The target was mannose-6-phosphate isomerase from Synechococcales.

Target sequence: MSNPLDLPSPTNPLTPQGTTRIRPWGRVTTLEEGQRYRINRVEIEPGHHISTQMHYHRSEHWIVVSGTAKVILSPTETLRVGGACAQRLRQAQGDTCQDEPKLLLQKQSTYVPMCTPHRIENPGAITLVLIEVQNGEYLGEDDIIRFGDAEDVSAKS

Starting binder: SKSYMEFLAEEVDEIGKKADDESKEELKEKLAKAYEALEKLREDMENTEENAIAYAKALAKLVALLEELQ

Co-folded model of the target and the binder:
């Protein structure tokens, strides 16, 4: 039974749980939103990927539940874009080869700092299911920089 | 029926509530220990979507506090 005072209010935590967005590579379902975080369930179909992107105001964790994730952080291509963000990522990562793909299996996870170009692919034969945690002061969908690599769907025209 | 992950998430919340009472270094040390405990608990728990979500909730709170201390 709803409280008559539950109309939209900053102090009443109404979370749009269960919201699913269909994408050409799979789907994203928002499970919970808090004050400075959002938790999504992400499905990526076999042989598909989420194109390289970056966020100024949020970090991310990706936690593999099922399947295999191939992750590329700070790909060489995105480093050529330049800017303070890309330069800082190279400095923060030091001499590590972040361009090398890494595989994440069940229960494994990775952290994606703010201002870190990232790409995730499903090289396997089953659906990749992961839990994505977004953290930051601003989680708006407009906080996204894309790096010109093709979306899966853009390749089929 | 509260999971250990939920208990840890509540402990992280309590650390955040007392942030003004402690130095930055003390808070970072407590959060680092909480992070280590979270990772050990995750490793030992059954690999289910429910457990991954519980881990994600605890992790979200811990990361929010760590990022604020930077």
């Amino acid at each position: 039974m709803s409280n008559p005072l539950d109309l939209p209010s900053p102090t009443n935590p109404l979370t749009p749980q269960g919201t699913t967005r269909i994408r050409p590579w799979g789907r994203v379902t928002t499970l919970e939103e808090g004050q400075r975080y959002r938790i999504n369930r992400v499905e990526i179909e076999p042989g598909h990927h989420i194109s390289t992107q970056m966020h100024y105001h949020r970090s991310e964790h990706w936690i593999v539940v099922s399947g295999t994730a191939k992750v590329i952080l700070s790909p060489t291509e995105t480093l050529r874009v330049g800017g303070a963000c890309a330069q800082r990522l190279r400095q923060a990562q030091g001499d590590t080869c972040q361009d090398e793909p890494k595989l994440l299996l069940q229960k494994q996870s990775t952290y994606v700092p703010m201002c870190t170009p990232h790409r995730i692919e499903n090289p396997g034969a089953i659906t990749l299911v992961l839990i994505e945690v977004q953290n930051g002061e601003y989680l708006g969908e407009d906080d996204i920089i894309r790096f010109g690599d093709a979306e899966d769907v853009s390749a089929k025209s | 029926s509260k999971s250990y992950m939920e208990f840890l998430a509540e402990e992280v919340d309590e650390i955040g509530k007392k942030a003004d009472d402690e130095s930055k270094e003390e808070l970072k040390e407590k959060l680092a220990k909480a992070y280590e405990a979270l990772e050990k608990l995750r490793e030992d728990m059954e690999n289910t979507e429910e457990n991954a979500i519980a881990y994600a909730k605890a992790l979200a709170k811990l990361v929010a506090l760590l990022e604020e201390l930077q």

All structures and binding outcomes described here were computed, not measured.

## Trial 1: Positions 57 and 59

Benchmarked against the starting binder, the variant with methionine in place of both Lys57 and Leu59 ranked about equally for predicted binding. Met57 gave up a salt bridge to target Glu32, but still lay against Glu32 and Ile39 and added Tyr37. Met59, like leucine, rested on target His61. The starting binder remained the parent, the best design so far, which only a higher-ranking variant could replace.

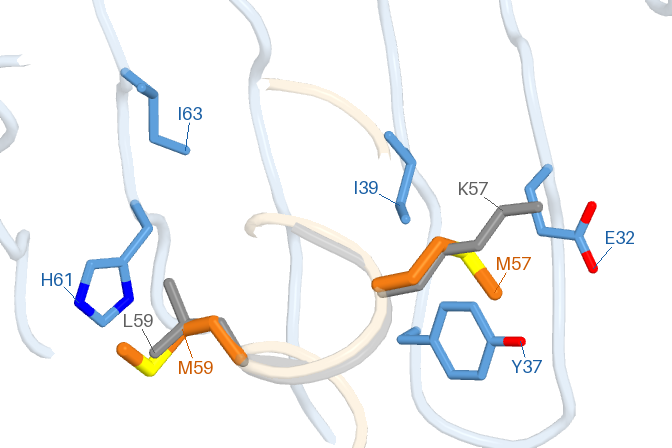
Methionines in place of Lys57 and Leu59 near target Glu32, Tyr37, Ile39 and His61, with old side chains gray, new ones orange and target residues blue. The close-ups each come from a single predicted structure, whose polar contacts are dashed; some don't hold up in repeat predictions, and the text doesn't count them.

## Trial 2: Positions 47 and 61

With glycine in place of Asn47 and arginine in place of Lys61, predicted affinity increased. Lys61 had made no lasting contact, whereas arginine, with its broad guanidinium group, formed a salt bridge to target Glu32 and both hydrogen-bonded to and lay against Tyr37. Loop residue Gly47 only grazed target Gln106. Arginine offered the likelier explanation, though it was not tested alone. This variant became the parent.

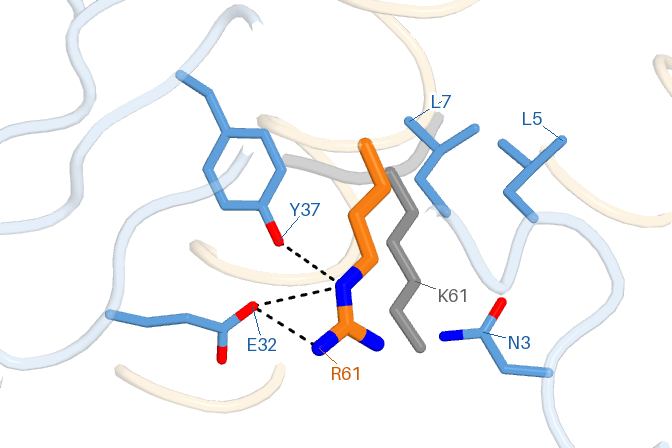
Arginine in place of Lys61, with target Glu32 and Tyr37.

## Trial 3: Positions 45, 49 and 64

For predicted binding, phenylalanine in place of Met45, lysine in place of Glu49 and valine in place of Ala64 were together severely detrimental. No reliable bound arrangement emerged. Glu49 had paired with target Arg41 and touched Val65, so lysine may have turned attraction into repulsion. The other substitutions could also have contributed.

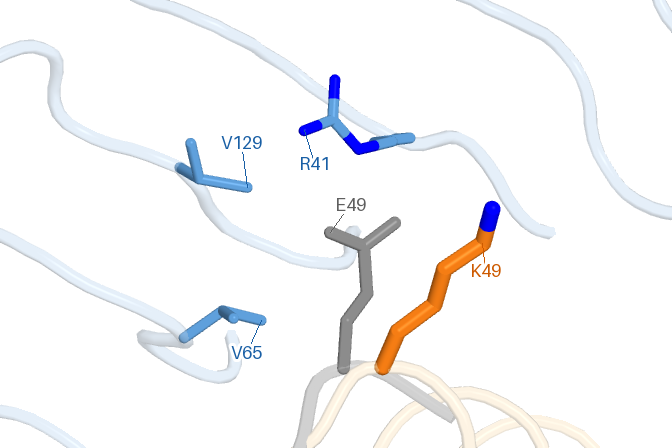
Lysine in place of Glu49, overlaid on the parent's pose near target Arg41 and Val65.

## Trial 4: Positions 62 and 67

Against the parent, valine in place of Leu62 with leucine in place of Glu67 ranked about level for predicted binding. The shorter Val62 lost target Leu5. Leu67 exchanged a salt bridge to target Arg36 for packing against Arg36, Asn135 and Gly136, while binder Arg61 lost its salt bridge and packing. The new contacts may have offset these losses.

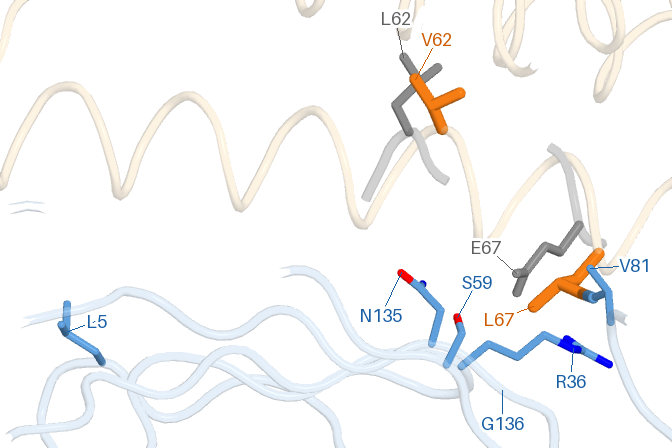
Valine in place of Leu62 and leucine in place of Glu67, with target Leu5, Arg36, Asn135 and Gly136.

## Trial 5: Positions 49 and 61

Given serine in place of Glu49 and valine in place of Arg61, expected affinity decreased. Serine lost target Arg41 and only brushed Val65. Valine left target Glu32 and Tyr37 for Leu7. The binder shifted, gaining hydrogen bonds to target His61 and Lys107, but these apparently did not compensate for the lost salt bridges and packing.

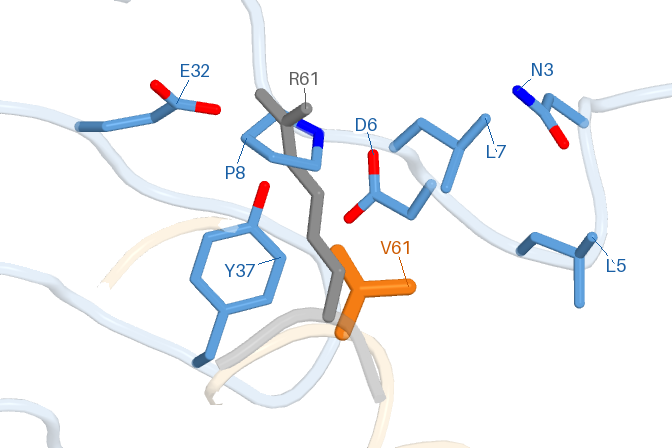
Valine in place of Arg61, with target Leu7, Glu32 and Tyr37.

## Trial 6: Positions 60, 64 and 65

Leucine in place of Ala60, aspartate in place of Ala64 and phenylalanine in place of Leu65 were jointly detrimental to modelled binding. Leu60 reached target Val133 but lost alanine's backbone hydrogen bond to Asn135. Asp64 left target Arg36, despite their opposite charges, and Phe65 left Leu5. The binder moved, and its Ala56 parted from target Ile131, suggesting a poorer fit.

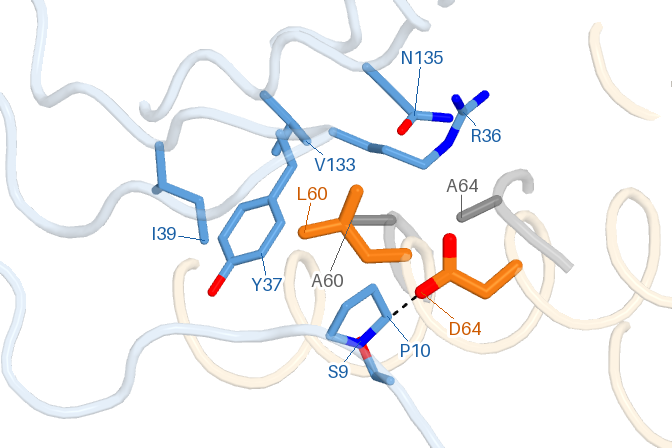
Leucine in place of Ala60 and aspartate in place of Ala64, with target Arg36, Tyr37, Val133 and Asn135.

## Trial 7: Positions 4, 46 and 61

Beside the parent, the variant with phenylalanine in place of Tyr4, lysine in place of Glu46 and histidine in place of Arg61 ranked far lower for predicted binding. Phe4 preserved tyrosine's contacts. Histidine kept target Tyr37 but lost the Glu32 salt bridge. Lys46 put a positive charge near target Lys107, perhaps unfavorably, although they scarcely touched. These modest changes did not fully explain the drop.

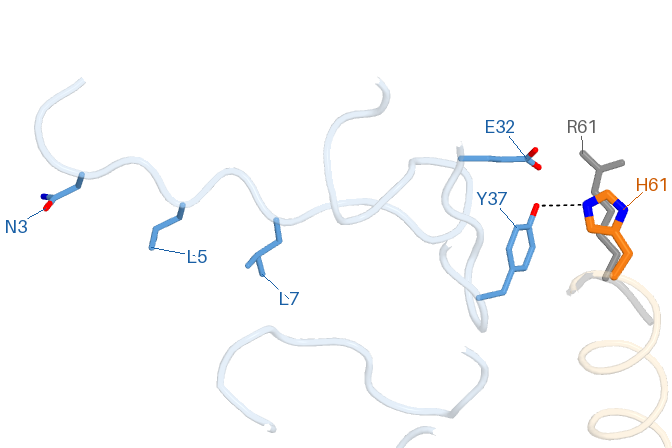
Histidine in place of Arg61, with target Glu32 and Tyr37.

## Trial 8: Positions 11, 56 and 65

With arginine in place of Glu11, isoleucine in place of Ala56 and lysine in place of Leu65, predicted affinity fell sharply. Position 11 stayed clear of the target, and Lys65 lost target Leu5. Ile56 added target Ile63 to alanine's contact with Ile131, but the binder shifted, pulling its Tyr55 off Ile63 and its Leu59 off target His61. The branched side chain may have wedged the surfaces apart.

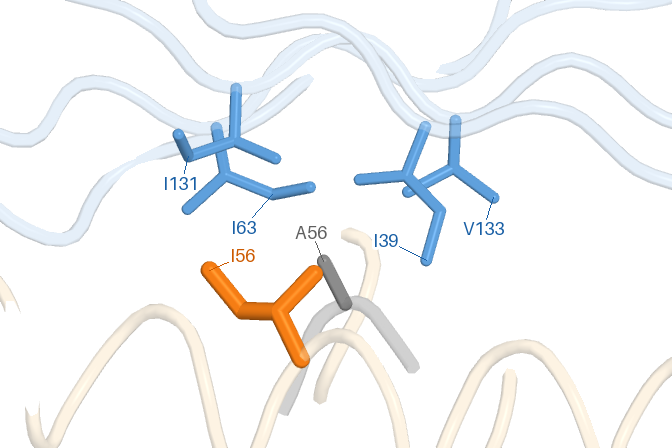
Isoleucine in place of Ala56, with target Ile63 and Ile131.

## Trial 9: Positions 4 and 61

For computed binding, tryptophan in place of Tyr4 with leucine in place of Arg61 was roughly neutral. Trp4 lost target His61 and Tyr111, and Leu61 retained only packing on Tyr37. The binder resettled, with its Arg42 and Glu43 hydrogen-bonding to target Lys107 and its Glu68 pairing with Arg36. Evidently the loss of Arg61 could be tolerated.

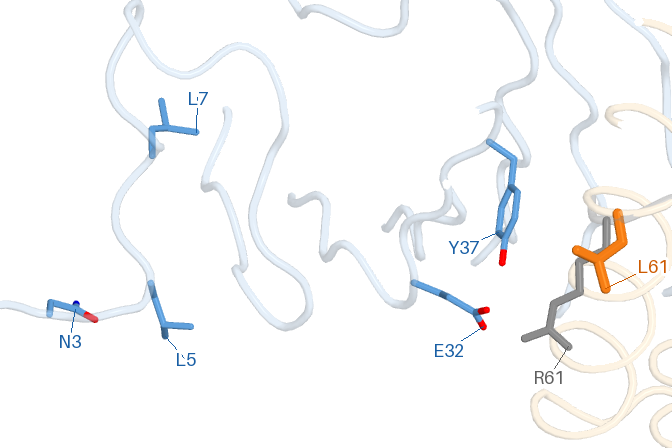
Leucine in place of Arg61, with target Glu32 and Tyr37.

## Trial 10: Positions 46, 56 and 57

Relative to the parent, tyrosine in place of both Glu46 and Ala56, with phenylalanine in place of Lys57, ranked far lower for predicted binding. No dependable complex was obtained. Ala56 had sat against target Ile131, so a ring there may have caused crowding, as suspected for isoleucine. The lost charges at binder positions 46 and 57 could also have mattered.

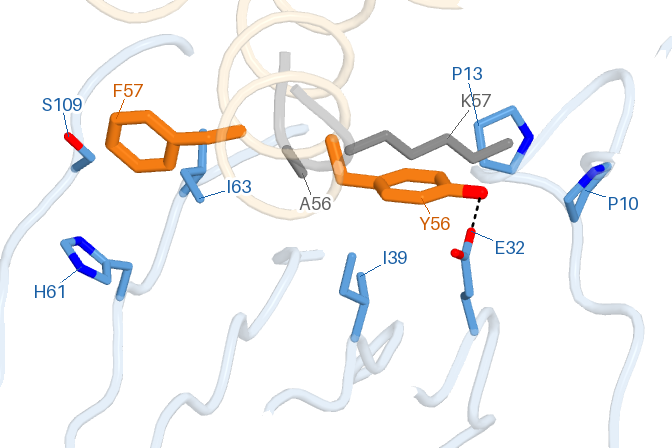
Tyrosine in place of Ala56 and phenylalanine in place of Lys57, with target Glu32, Ile39 and Ile63.

## Trial 11: Positions 4, 52 and 68

Given proline in place of Tyr4, leucine in place of Ala52 and alanine in place of Glu68, expected affinity rose. Ala52 had hardly reached the target, whereas leucine nestled against target Val65 and Lys107, plausibly filling spare room with nonpolar surface. Pro4 and Ala68 made no stable contacts. The binder shifted, and its Arg42 and Glu43 hydrogen-bonded to Lys107. All three substitutions passed into the new parent, their individual effects unresolved.

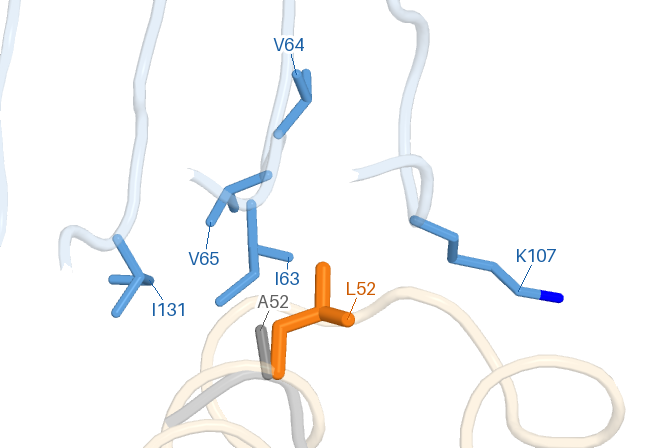
Leucine in place of Ala52, with target Val65, Lys107 and Ile131.

## Trial 12: Positions 57, 64 and 69

Glycine in place of Lys57, arginine in place of Ala64 and tyrosine in place of Leu69 were together about neutral for predicted binding. Glycine surrendered the salt bridge to target Glu32, and Tyr69 only skimmed Leu5. Arg64 hydrogen-bonded to the backbone of target Pro4 and met Leu7 and Arg36, though repulsion from Arg36 may have limited any benefit.

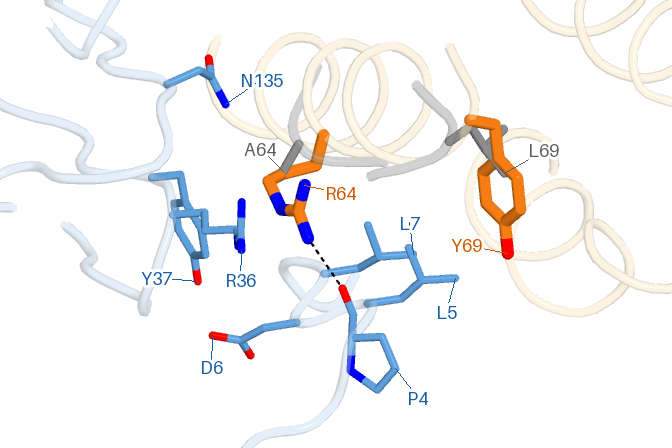
Arginine in place of Ala64 and tyrosine in place of Leu69, with target Pro4, Leu5, Leu7 and Arg36.

## Trial 13: Positions 43 and 57

Benchmarked against the parent, histidine in place of Glu43 with asparagine in place of Lys57 ranked about equally for modelled binding. His43 kept the hydrogen bond to target Lys107, which used the binder's backbone. Asn57 retained target Ile39 but lost Glu32, again suggesting that this salt bridge was dispensable.

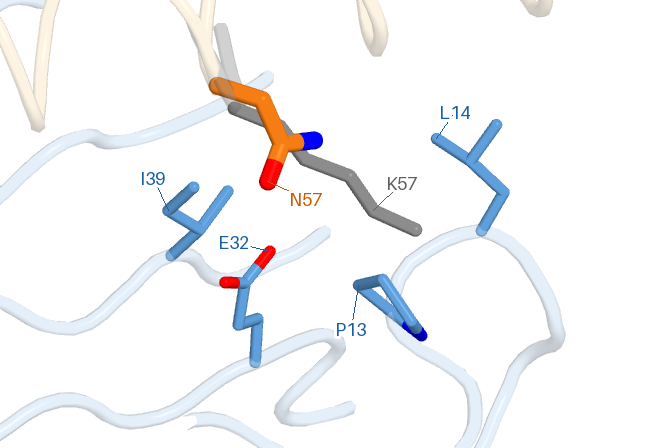
Asparagine in place of Lys57, with target Glu32 and Ile39.

## Trial 14: Positions 57 and 61

With arginine in place of Lys57 and histidine in place of Arg61, predicted affinity essentially stayed put. Arg57 reproduced lysine's contacts with target Glu32 and Ile39. Binder position 61 lost contact, but arginine had only grazed the target in this parent, so there was probably little to lose.

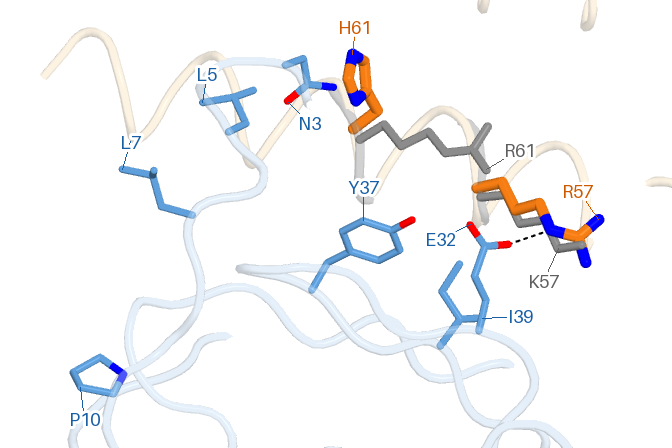
Arginine in place of Lys57 and histidine in place of Arg61, with target Glu32, Tyr37 and Ile39.

## Trial 15: Positions 16, 63 and 67

For predicted binding, phenylalanine in place of Gly16, isoleucine in place of Val63 and tyrosine in place of Glu67 were collectively detrimental. Phe16 reached target Leu5, and Ile63 kept valine's contact with Asn135. Tyr67 replaced glancing contacts with a hydrogen bond to target Ser59 and packing on Met114, Asn135 and Gly136. These added contacts left the decline unexplained.

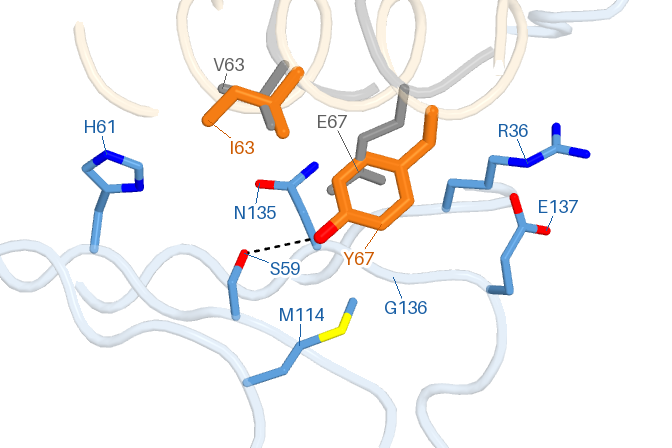
Isoleucine in place of Val63 and tyrosine in place of Glu67, with target Ser59, Met114, Asn135 and Gly136.

## Trial 16: Positions 16 and 60

Against the parent, histidine in place of Gly16 with glutamine in place of Ala60 ranked about level for computed binding. His16 stayed off the target. Gln60 traded target Ile39 for Val133 and still hydrogen-bonded to Asn135. The leucine variant had lacked such a bond, hinting that it mattered more than size.

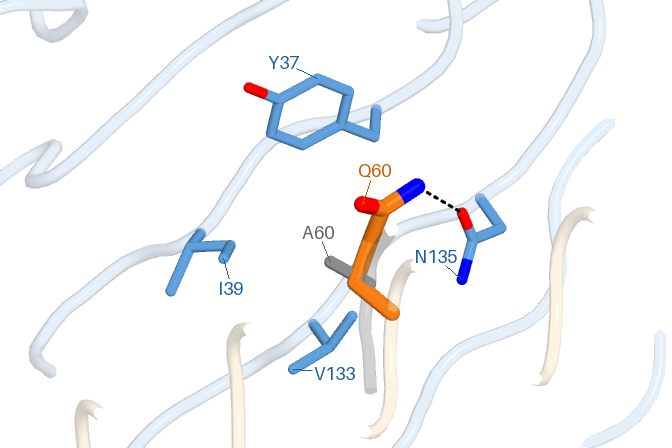
Glutamine in place of Ala60, with target Tyr37, Ile39, Val133 and Asn135.

## Trial 17: Positions 17, 42 and 57

Given arginine in place of Lys17, phenylalanine in place of Arg42 and glutamine in place of Lys57, predicted affinity increased. Position 17 remained out of contact. Phe42 kept a hydrogen bond to target Lys107 through its backbone and added packing, plausibly suiting lysine's hydrocarbon stem better than another positive charge had. Gln57 hydrogen-bonded to target Glu32 and retained Ile39, while binder Ala64 settled against target Arg36. The three were carried forward, with none tested singly.

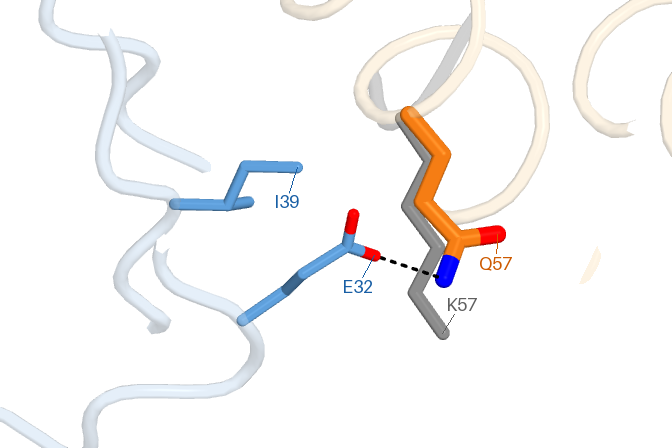
Glutamine in place of Lys57, with target Glu32 and Ile39.

## What the target wanted

The best design combined the substitutions of trials 2, 11 and 17. It had a confidently modelled interface and ranked far above the starting binder for predicted binding.

Final binder: SKSPMEFLAEEVDEIGRKADDESKEELKEKLAKAYEALEKLFEDMEGTEENLIAYAQALARLVALLEALQ

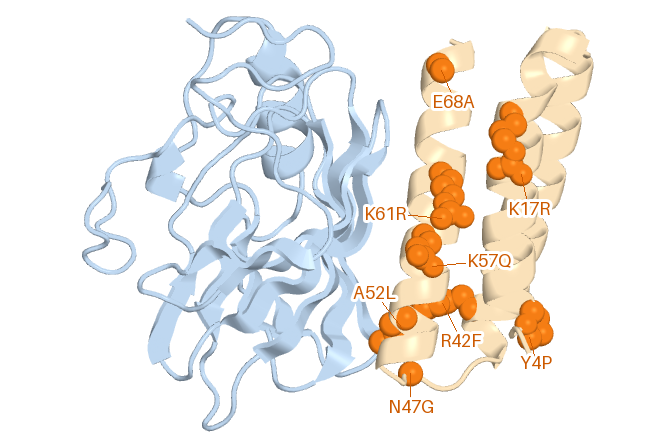
The final complex, with the target pale blue, the binder pale orange and side chains differing from the start as orange spheres.

The predictions favored a binder whose third helix laid nonpolar side chains across the target's strands: Leu52 on Ile63, Val65 and Lys107, Ile53 on Leu31 and Ile131, Tyr55 on Ile63, Leu59 on His61, and Val63 on Asn135. Just before that helix, the backbones of binder residues 42, 43, 45 and 47 hydrogen-bonded to target Lys107 or Gln106, and aromatic Phe42 added packing.

Among polar contacts, the predictions favored an acid at binder position 49 facing target Arg41, and a hydrogen bond from position 60 to target Asn135. Binder Gln57 and Arg61 engaged target Glu32, and Glu67 paired with target Arg36, though all three positions tolerated alternatives.

The substitutions to avoid were bulk at binder position 56 and replacement of Glu49, Glu46 or Leu65. Each appeared only in variants predicted to bind worse, although always alongside other substitutions.